Mutating a nanobody against an Sm domain-containing protein

The target is an Sm domain-containing protein from Sar: MVSSLVTEPLDLIRLSLDEQVFVKCRGNRELKGTLYAYDPHMNMVLGNVEETYYEEESKSNTQNSEKKLKKRRIEMLFLRGDLIILVKPAVKLGKST

The starting binder is a nanobody, numbered sequentially along its chain: QVQLVESGGGLVQAGGSLRLSCAVSGRTSSINRSGWFRQAPGKEREFVAGIIWTLGFRYVADSAKGRFTISRDNAKNSVYLQMDSLKPEDTALYYCAAERDGDITNLADPRDYDYWGQGTQVTVSS

Predicted structure:
Amino acid sequence: MVSSLVTEPLDLIRLSLDEQVFVKCRGNRELKGTLYAYDPHMNMVLGNVEETYYEEESKSNTQNSEKKLKKRRIEMLFLRGDLIILVKPAVKLGKST
Amino acid sequence: QVQLVESGGGLVQAGGSLRLSCAVSGRTSSINRSGWFRQAPGKEREFVAGIIWTLGFRYVADSAKGRFTISRDNAKNSVYLQMDSLKPEDTALYYCAAERDGDITNLADPRDYDYWGQGTQVTVSS
């Protein structure tokens, strides 16, 4: 969880503008995409997004695995900041830019 | 409850310009995303341009880049689509759309928008 530190978390996000980021969200949803916009509440716009999420399957009696993972591509995605568990910038911590 | 009313459509020659307006009324304080979609006969509704009000972020579909501009006027609760260099393939019914407080939204997917206007026809003659 990075958004609670006032200057450091937002600085890392600012440095990730126009770069690929990984975002883990509530509900077992993960996003990889290009960061195009954000605000102090961590609301974000991501482009060229690969979304990976688990879908609960209720129709199966015998499965206890495999059917959980789904992927899709989204060209432009808005994401509310309060859904974010963590953000991994493309650039490693401590790397100057 | 939010209502959207489009205006500004009409017949125009190729190369010409039109400005579409979308008046937003009702409980507008919860609207954060607005967009324009269009639908030609026999085709699915496609995204044209969108704006996220709180971020000031604007996104225009590739087919309209460089020709169409989306904007808004907070005082009038209105969203505009300026269409320049119009082509016959731009002929379609144009809809204004809006979403309240969505958590995660595909900006180009009409299924992620809650409110829709009736549409305004744009016809571009060659």

All structures and binding changes described here are computational predictions, not experimental observations.

1. The first variant combines R33N in CDR1, I52P in CDR2 and L107M in CDR3. R33 and I52 rest against target F78, while L107 touches target M76 and shares a backbone hydrogen bond with it. The combination appears highly detrimental to predicted binding, so the starting design remains the baseline. No reliable pose emerges. Proline may distort CDR2, but the three effects cannot be separated.

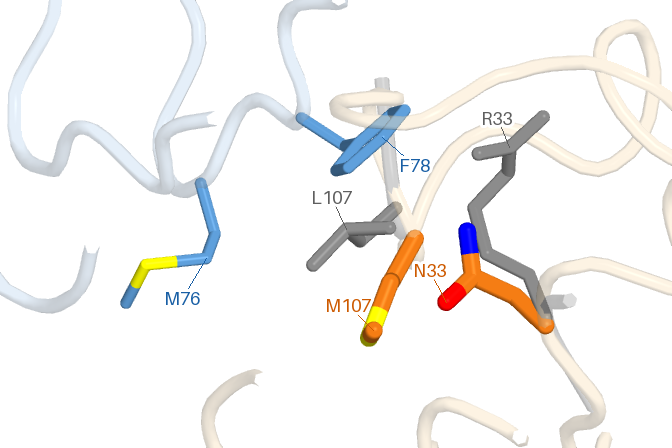
L107M and R33N overlaid on the earlier pose near target M76 and F78, with old side chains gray, new ones orange and target residues blue. The close-ups each come from a single predicted structure, whose polar contacts are dashed; the text goes by what most predictions agree on, which may be fewer bonds.

2. T54I changes a CDR2 residue that has no consistent contact with the target. Once it is made, the binder is predicted to bind about as before, and the baseline stands. Isoleucine only grazes target D39, N43 and F78, probably burying too little surface to matter.

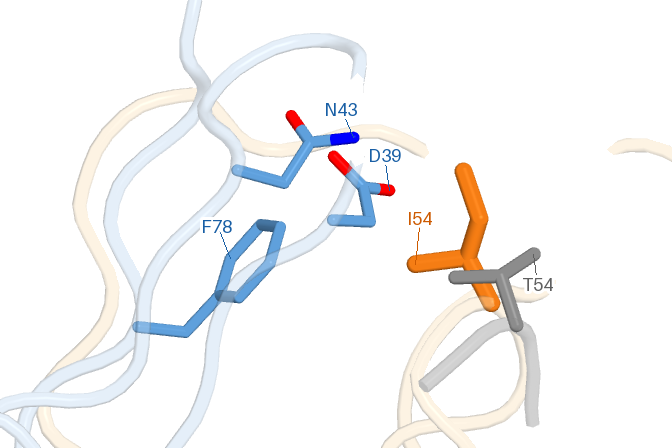
T54I beside target D39, N43 and F78.

3. Next come L55R, G102M and L107I. L55 in CDR2 lies against target Y38, D39 and F78, G102 in CDR3 skims target F78 and R80, and L107 holds target M76. With these in place, the binder falls far below the baseline in predicted binding, and they are dropped. The pose is too uncertain to interpret, though a charged arginine could be a poor substitute for leucine against aromatic rings.

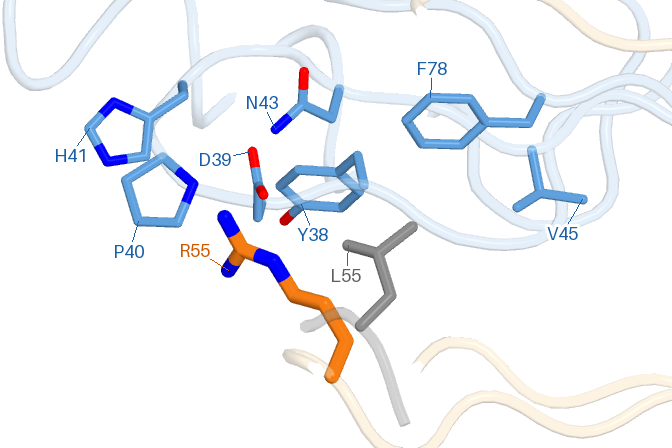
L55R overlaid on the earlier pose, among target Y38, D39, P40, H41, N43, V45 and F78.

4. D103N removes a charge from CDR3. D103 forms a salt bridge and a backbone hydrogen bond with target R80 and touches target L83, but also sits near the like-charged target D82. The mutation appears inconsequential for predicted binding and is not kept. Asparagine retains the backbone bond and the L83 contact, so the lost attraction and the relieved repulsion may roughly cancel.

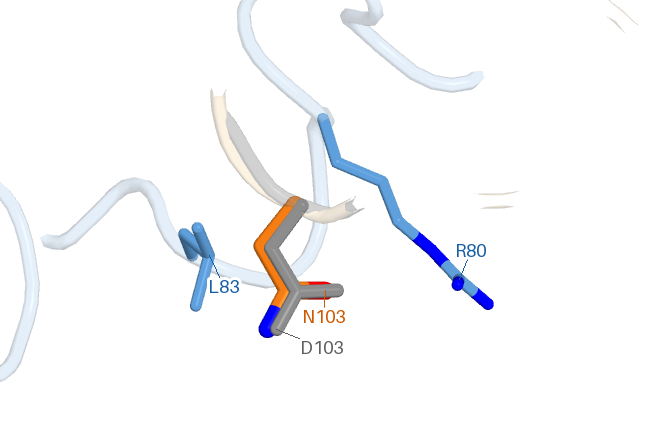
D103N with target R80 and L83.

5. This variant carries N32I, G102W and T105I. N32 in CDR1 and G102 both brush target F78, and T105 in CDR3 bonds to it backbone to backbone. Once these mutations are made, the binder is expected to bind far more loosely, and the baseline is unchanged. No dependable pose is found. Added bulk at several positions around F78 may crowd the interface.

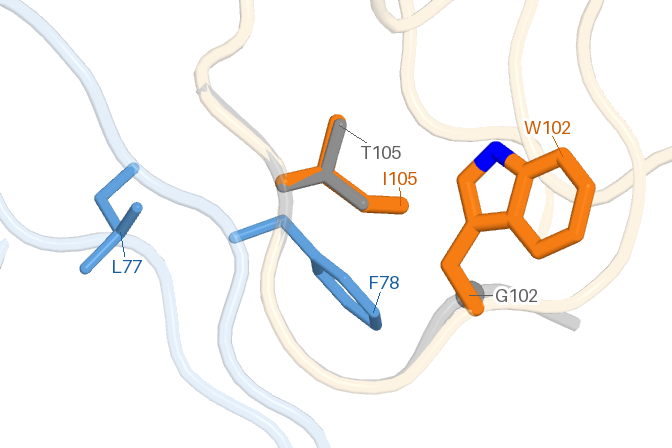
T105I and G102W near target L77 and F78.

6. D103L and I104E shift the negative charge one step along CDR3. D103 pairs with target R80, while I104 nestles against target L77, L79 and L83. With both in place, the binder outperforms the baseline in the prediction and replaces it. L103 keeps the backbone bond to R80 and lies against R80 and L83, and E104 forms salt bridges with target R29 and R72. The charge may be better placed here, away from target D82, though neither mutation is tested alone.

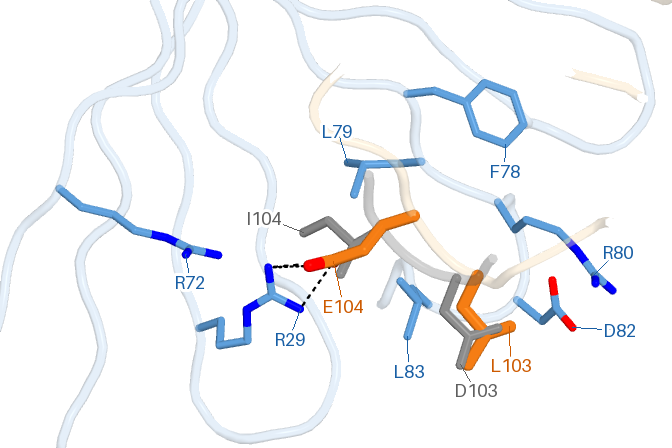
D103L and I104E among target R29, R72, F78, L79, R80, D82 and L83.

7. R33I replaces the CDR1 arginine that leans on target F78. It appears beneficial to predicted binding and joins the baseline. Isoleucine keeps the F78 contact, and binder L107 now reaches that ring too. A compact hydrophobic side chain probably suits this spot better than a long, charged one that has no salt bridge to the target.

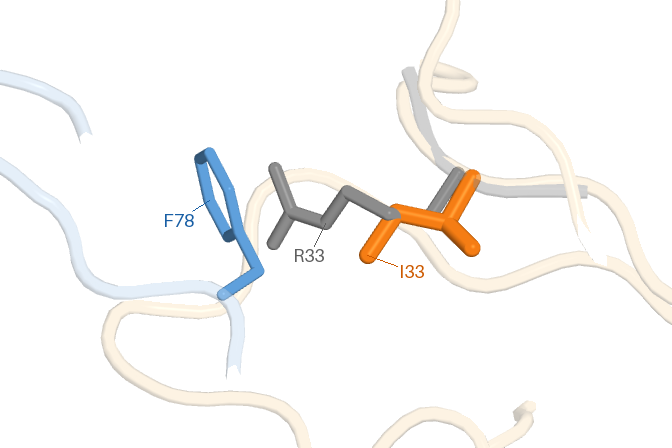
R33I against target F78.

8. N32V is paired with A108P. N32 only skims target F78, and A108 in CDR3 has no lasting target contact. Once both are introduced, the binder is predicted to bind much as before, so neither is carried forward. V32 settles against F78, P108 meets target E75, and binder N106 gains a hydrogen bond to the backbone of target M76. Extra contacts need not bring a gain.

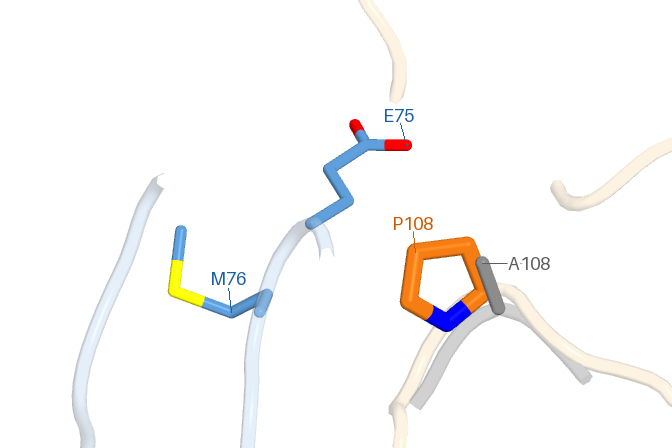
A108P beside target E75 and M76.

9. T105A trims the residue whose backbone bonds to target F78. With it in place, the binder matches the baseline in predicted binding, and the baseline stays. Alanine makes the same bond, which suggests that the threonine side chain adds little. Binder E104 also gains contact with target L83 and is no longer near the like-charged target E51, without evident benefit.

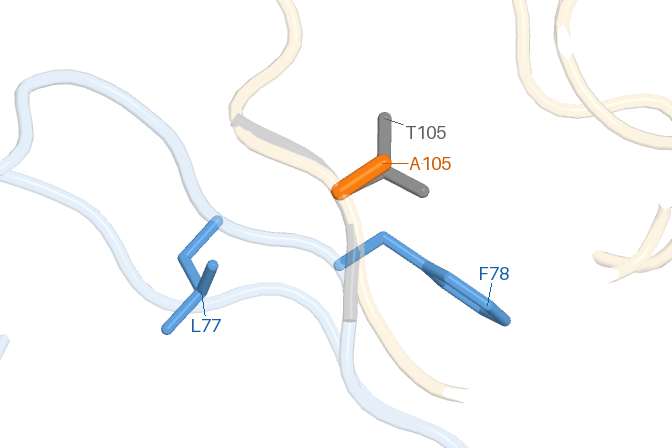
T105A alongside target L77 and F78.

10. G102P is combined with T105A, changing the glycine that grazes target F78 and R80 and the threonine bonded to F78. The pair appears inconsequential for predicted binding and is set aside. P102 rests on F78 and A105 keeps the backbone bond, but binder L107 loses touch with F78, so one contact may simply replace another.

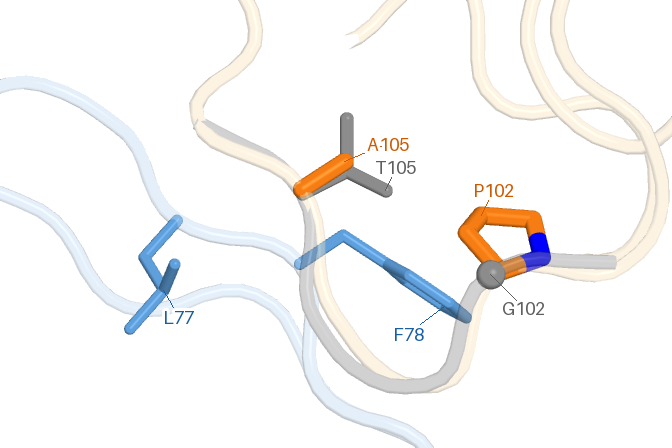
T105A and G102P with target L77 and F78.

11. G102P is now tried alone, at the same light contact with target F78 and R80. Once it is made, the modelled binder holds the target about as tightly as the baseline, which is retained. Proline again lies against F78. The loop seems to tolerate this rigid residue without profiting from it.

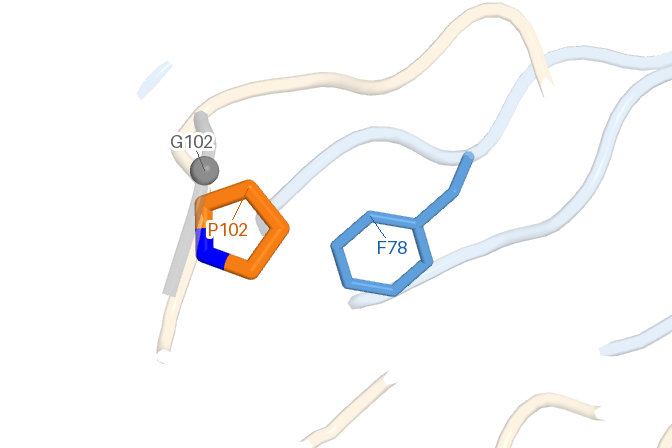
G102P next to target F78.

12. T105A returns with N106R. T105 bonds to the backbone of target F78, and N106 in CDR3 touches target I74. With both in place, the binder is level with the baseline in the prediction, and neither is kept. A105 preserves the bond, and R106 still touches I74 but brings its positive charge near target R72. A flexible arginine may be able to accommodate that repulsion.

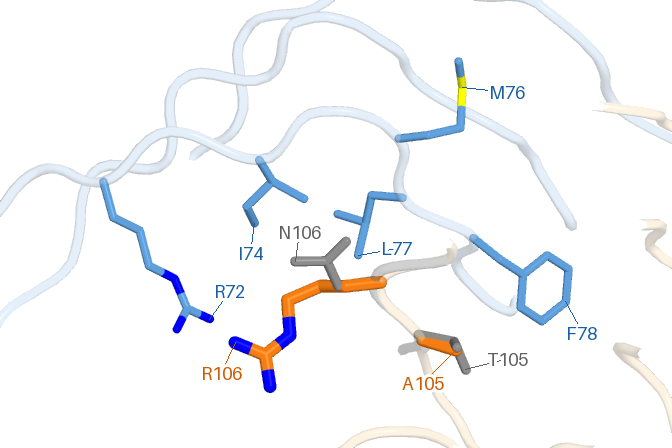
N106R and T105A near target R72, I74, M76, L77 and F78.

13. L103D and E104I restore the original CDR3 pair while I33 remains. L103 contacts target R80 and L83, while E104 forms salt bridges with target R29 and R72, touches target L77 and L79, and lies near target E51. The reversal appears inconsequential for predicted binding, so L103 and E104 stay. D103 regains its salt bridge to R80, and I104 lies against R29, L77, L79 and L83. The advantage seen in variant 6 may therefore depend on the rest of the binder, and the contacts do not show why.

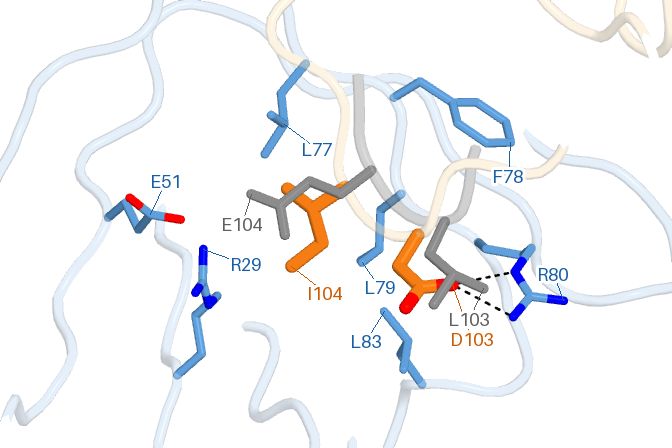
E104I and L103D among target R29, E51, L77, F78, L79, R80 and L83.

14. A108P is tested by itself, replacing an alanine with no stable target contact. Once it is introduced, the binder is expected to bind as before, and the baseline holds. P108 and binder Y59 both gain side-by-side contact with target E75, which seems insufficient on its own.

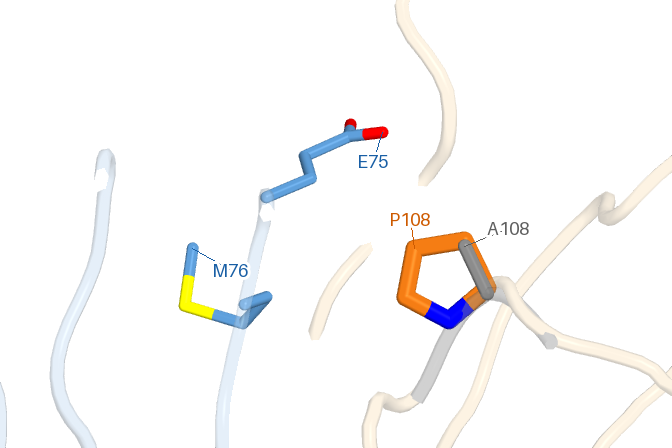
A108P with target E75 and M76.

15. Y59I comes with T105E. Y59 in CDR2 hydrogen-bonds to target E75 and touches target M76, and T105 bonds to the backbone of target F78. With these in place, the binder greatly underperforms the baseline in predicted binding, and both are discarded. I59 still touches M76 but cannot make the hydrogen bond, and binder F57 loses its M76 contact. E105 keeps the backbone bond but puts a charge against F78. Either mutation could be responsible.

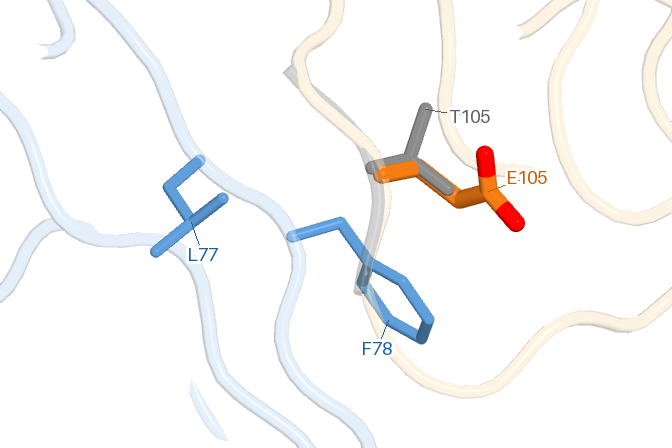
T105E beside target L77 and F78.

16. Y59M and N106S alter the tyrosine that engages target E75 and M76 and the asparagine touching target I74. The pair appears detrimental to predicted binding and is not kept. M59 contacts E75 and M76 without a hydrogen bond, while the shorter S106 only brushes target I74, M76 and L77. Both losses plausibly contribute.

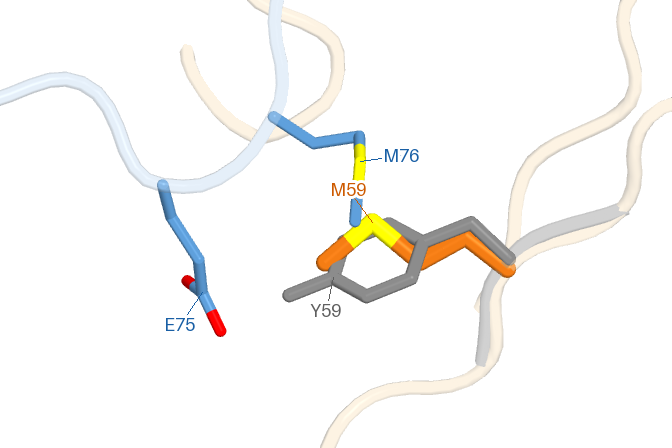
Y59M with target E75 and M76.

17. I52V joins T105A and A108P. I52 rests on target F78, T105 bonds to its backbone, and A108 makes no steady contact. Once all three are made, the binder is predicted to bind more tightly and becomes the new baseline. V52 and A105 preserve their predecessors' contacts, P108 meets target E75 and M76, and binder L55 extends to target A37 and N43. Smaller side chains may let the loops settle closer. T105A and A108P were each neutral alone, but I52V is never isolated, so the gain could come from it or from the combination.

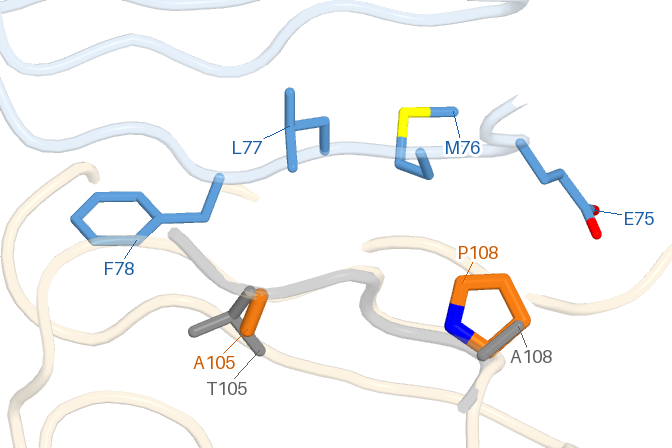
T105A and A108P along target E75, M76, L77 and F78.

18. This variant combines Y59F, L103S and E104D. Y59 hydrogen-bonds to target E75, L103 contacts target R80 and L83 with a backbone bond to R80, and E104 forms a salt bridge with target R29. With these in place, the binder underperforms the baseline in the prediction, so they are dropped. D104 keeps the salt bridge, but F59 lacks the hydroxyl for bonding to E75, and S103 loses the backbone bond and the L83 contact. Binder L55 also slips from target N43 and M44. The losses at 59 and 103 are the likelier causes.

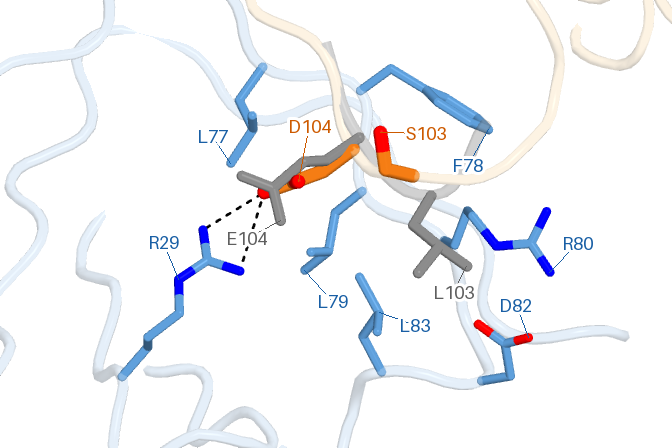
E104D and L103S among target R29, L77, F78, L79, R80, D82 and L83.

19. L103W, E104W and L107F bring aromatic rings into CDR3. L103 and L107 bond to the backbones of target R80 and M76, respectively, and E104 pairs with target R29. The set appears strongly detrimental to predicted binding, and the baseline stands. The backbone bonds survive and the rings reach more of the target, with W104 touching L31 and E51. However, the salt bridge is gone, and binder L55 loses target A37, N43 and M44. The bulk may push CDR2 out of its seat.

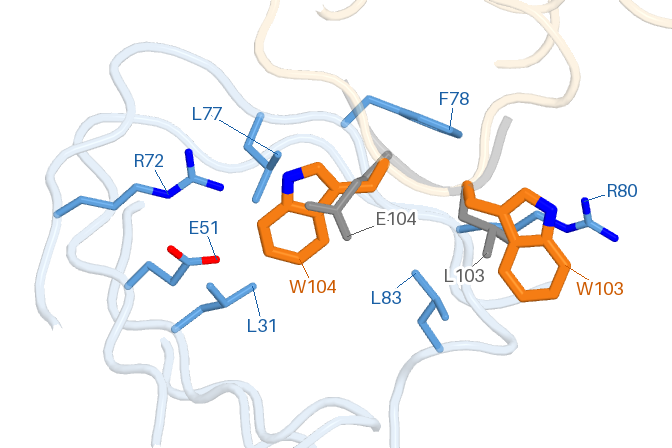
E104W and L103W among target L31, E51, R72, L77, F78, R80 and L83.

The best design is variant 17, which carries R33I, I52V, D103L, I104E, T105A and A108P. It has a confidently modelled interface and is predicted to bind far better than the starting design: QVQLVESGGGLVQAGGSLRLSCAVSGRTSSINISGWFRQAPGKEREFVAGIVWTLGFRYVADSAKGRFTISRDNAKNSVYLQMDSLKPEDTALYYCAAERDGLEANLPDPRDYDYWGQGTQVTVSS

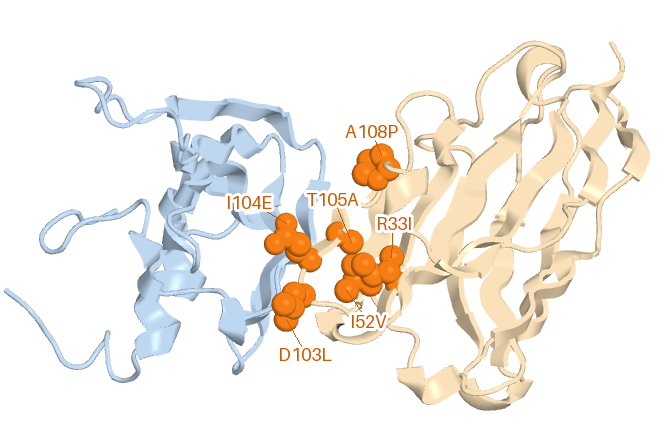
The final complex, with the target pale blue, the binder pale orange and side chains that differ from the start shown as orange spheres.

For this target, the predictions favor a CDR3 that runs along the strand edge, with binder positions 103, 105 and 107 making backbone hydrogen bonds to target R80, F78 and M76. Alanine is enough at 105, and leucine fits at 107. Positions 103 and 104 accept one acidic and one aliphatic residue in either order, with the acid facing target R80 or R29.

They also favor moderately sized hydrophobic side chains around target F78, such as binder I33, V52 and L55, with R33I the only mutation that helps in isolation. Binder F57 covers target Y36, A37, V45 and M76, and P108 fits beside target E75 and M76. Tyrosine is the preferred choice at 59, since every variant lacking its hydrogen bond to E75 fares worse, although each has other mutations too.

The predictions argue against loading CDR3 with large aromatic residues. Proline at 52, arginine at 55 and glutamate or isoleucine at 105 also deserve caution, though each is seen only in combination. Throughout, preserving the backbone pairing and the fit of CDR2 seems to matter more than adding contacts.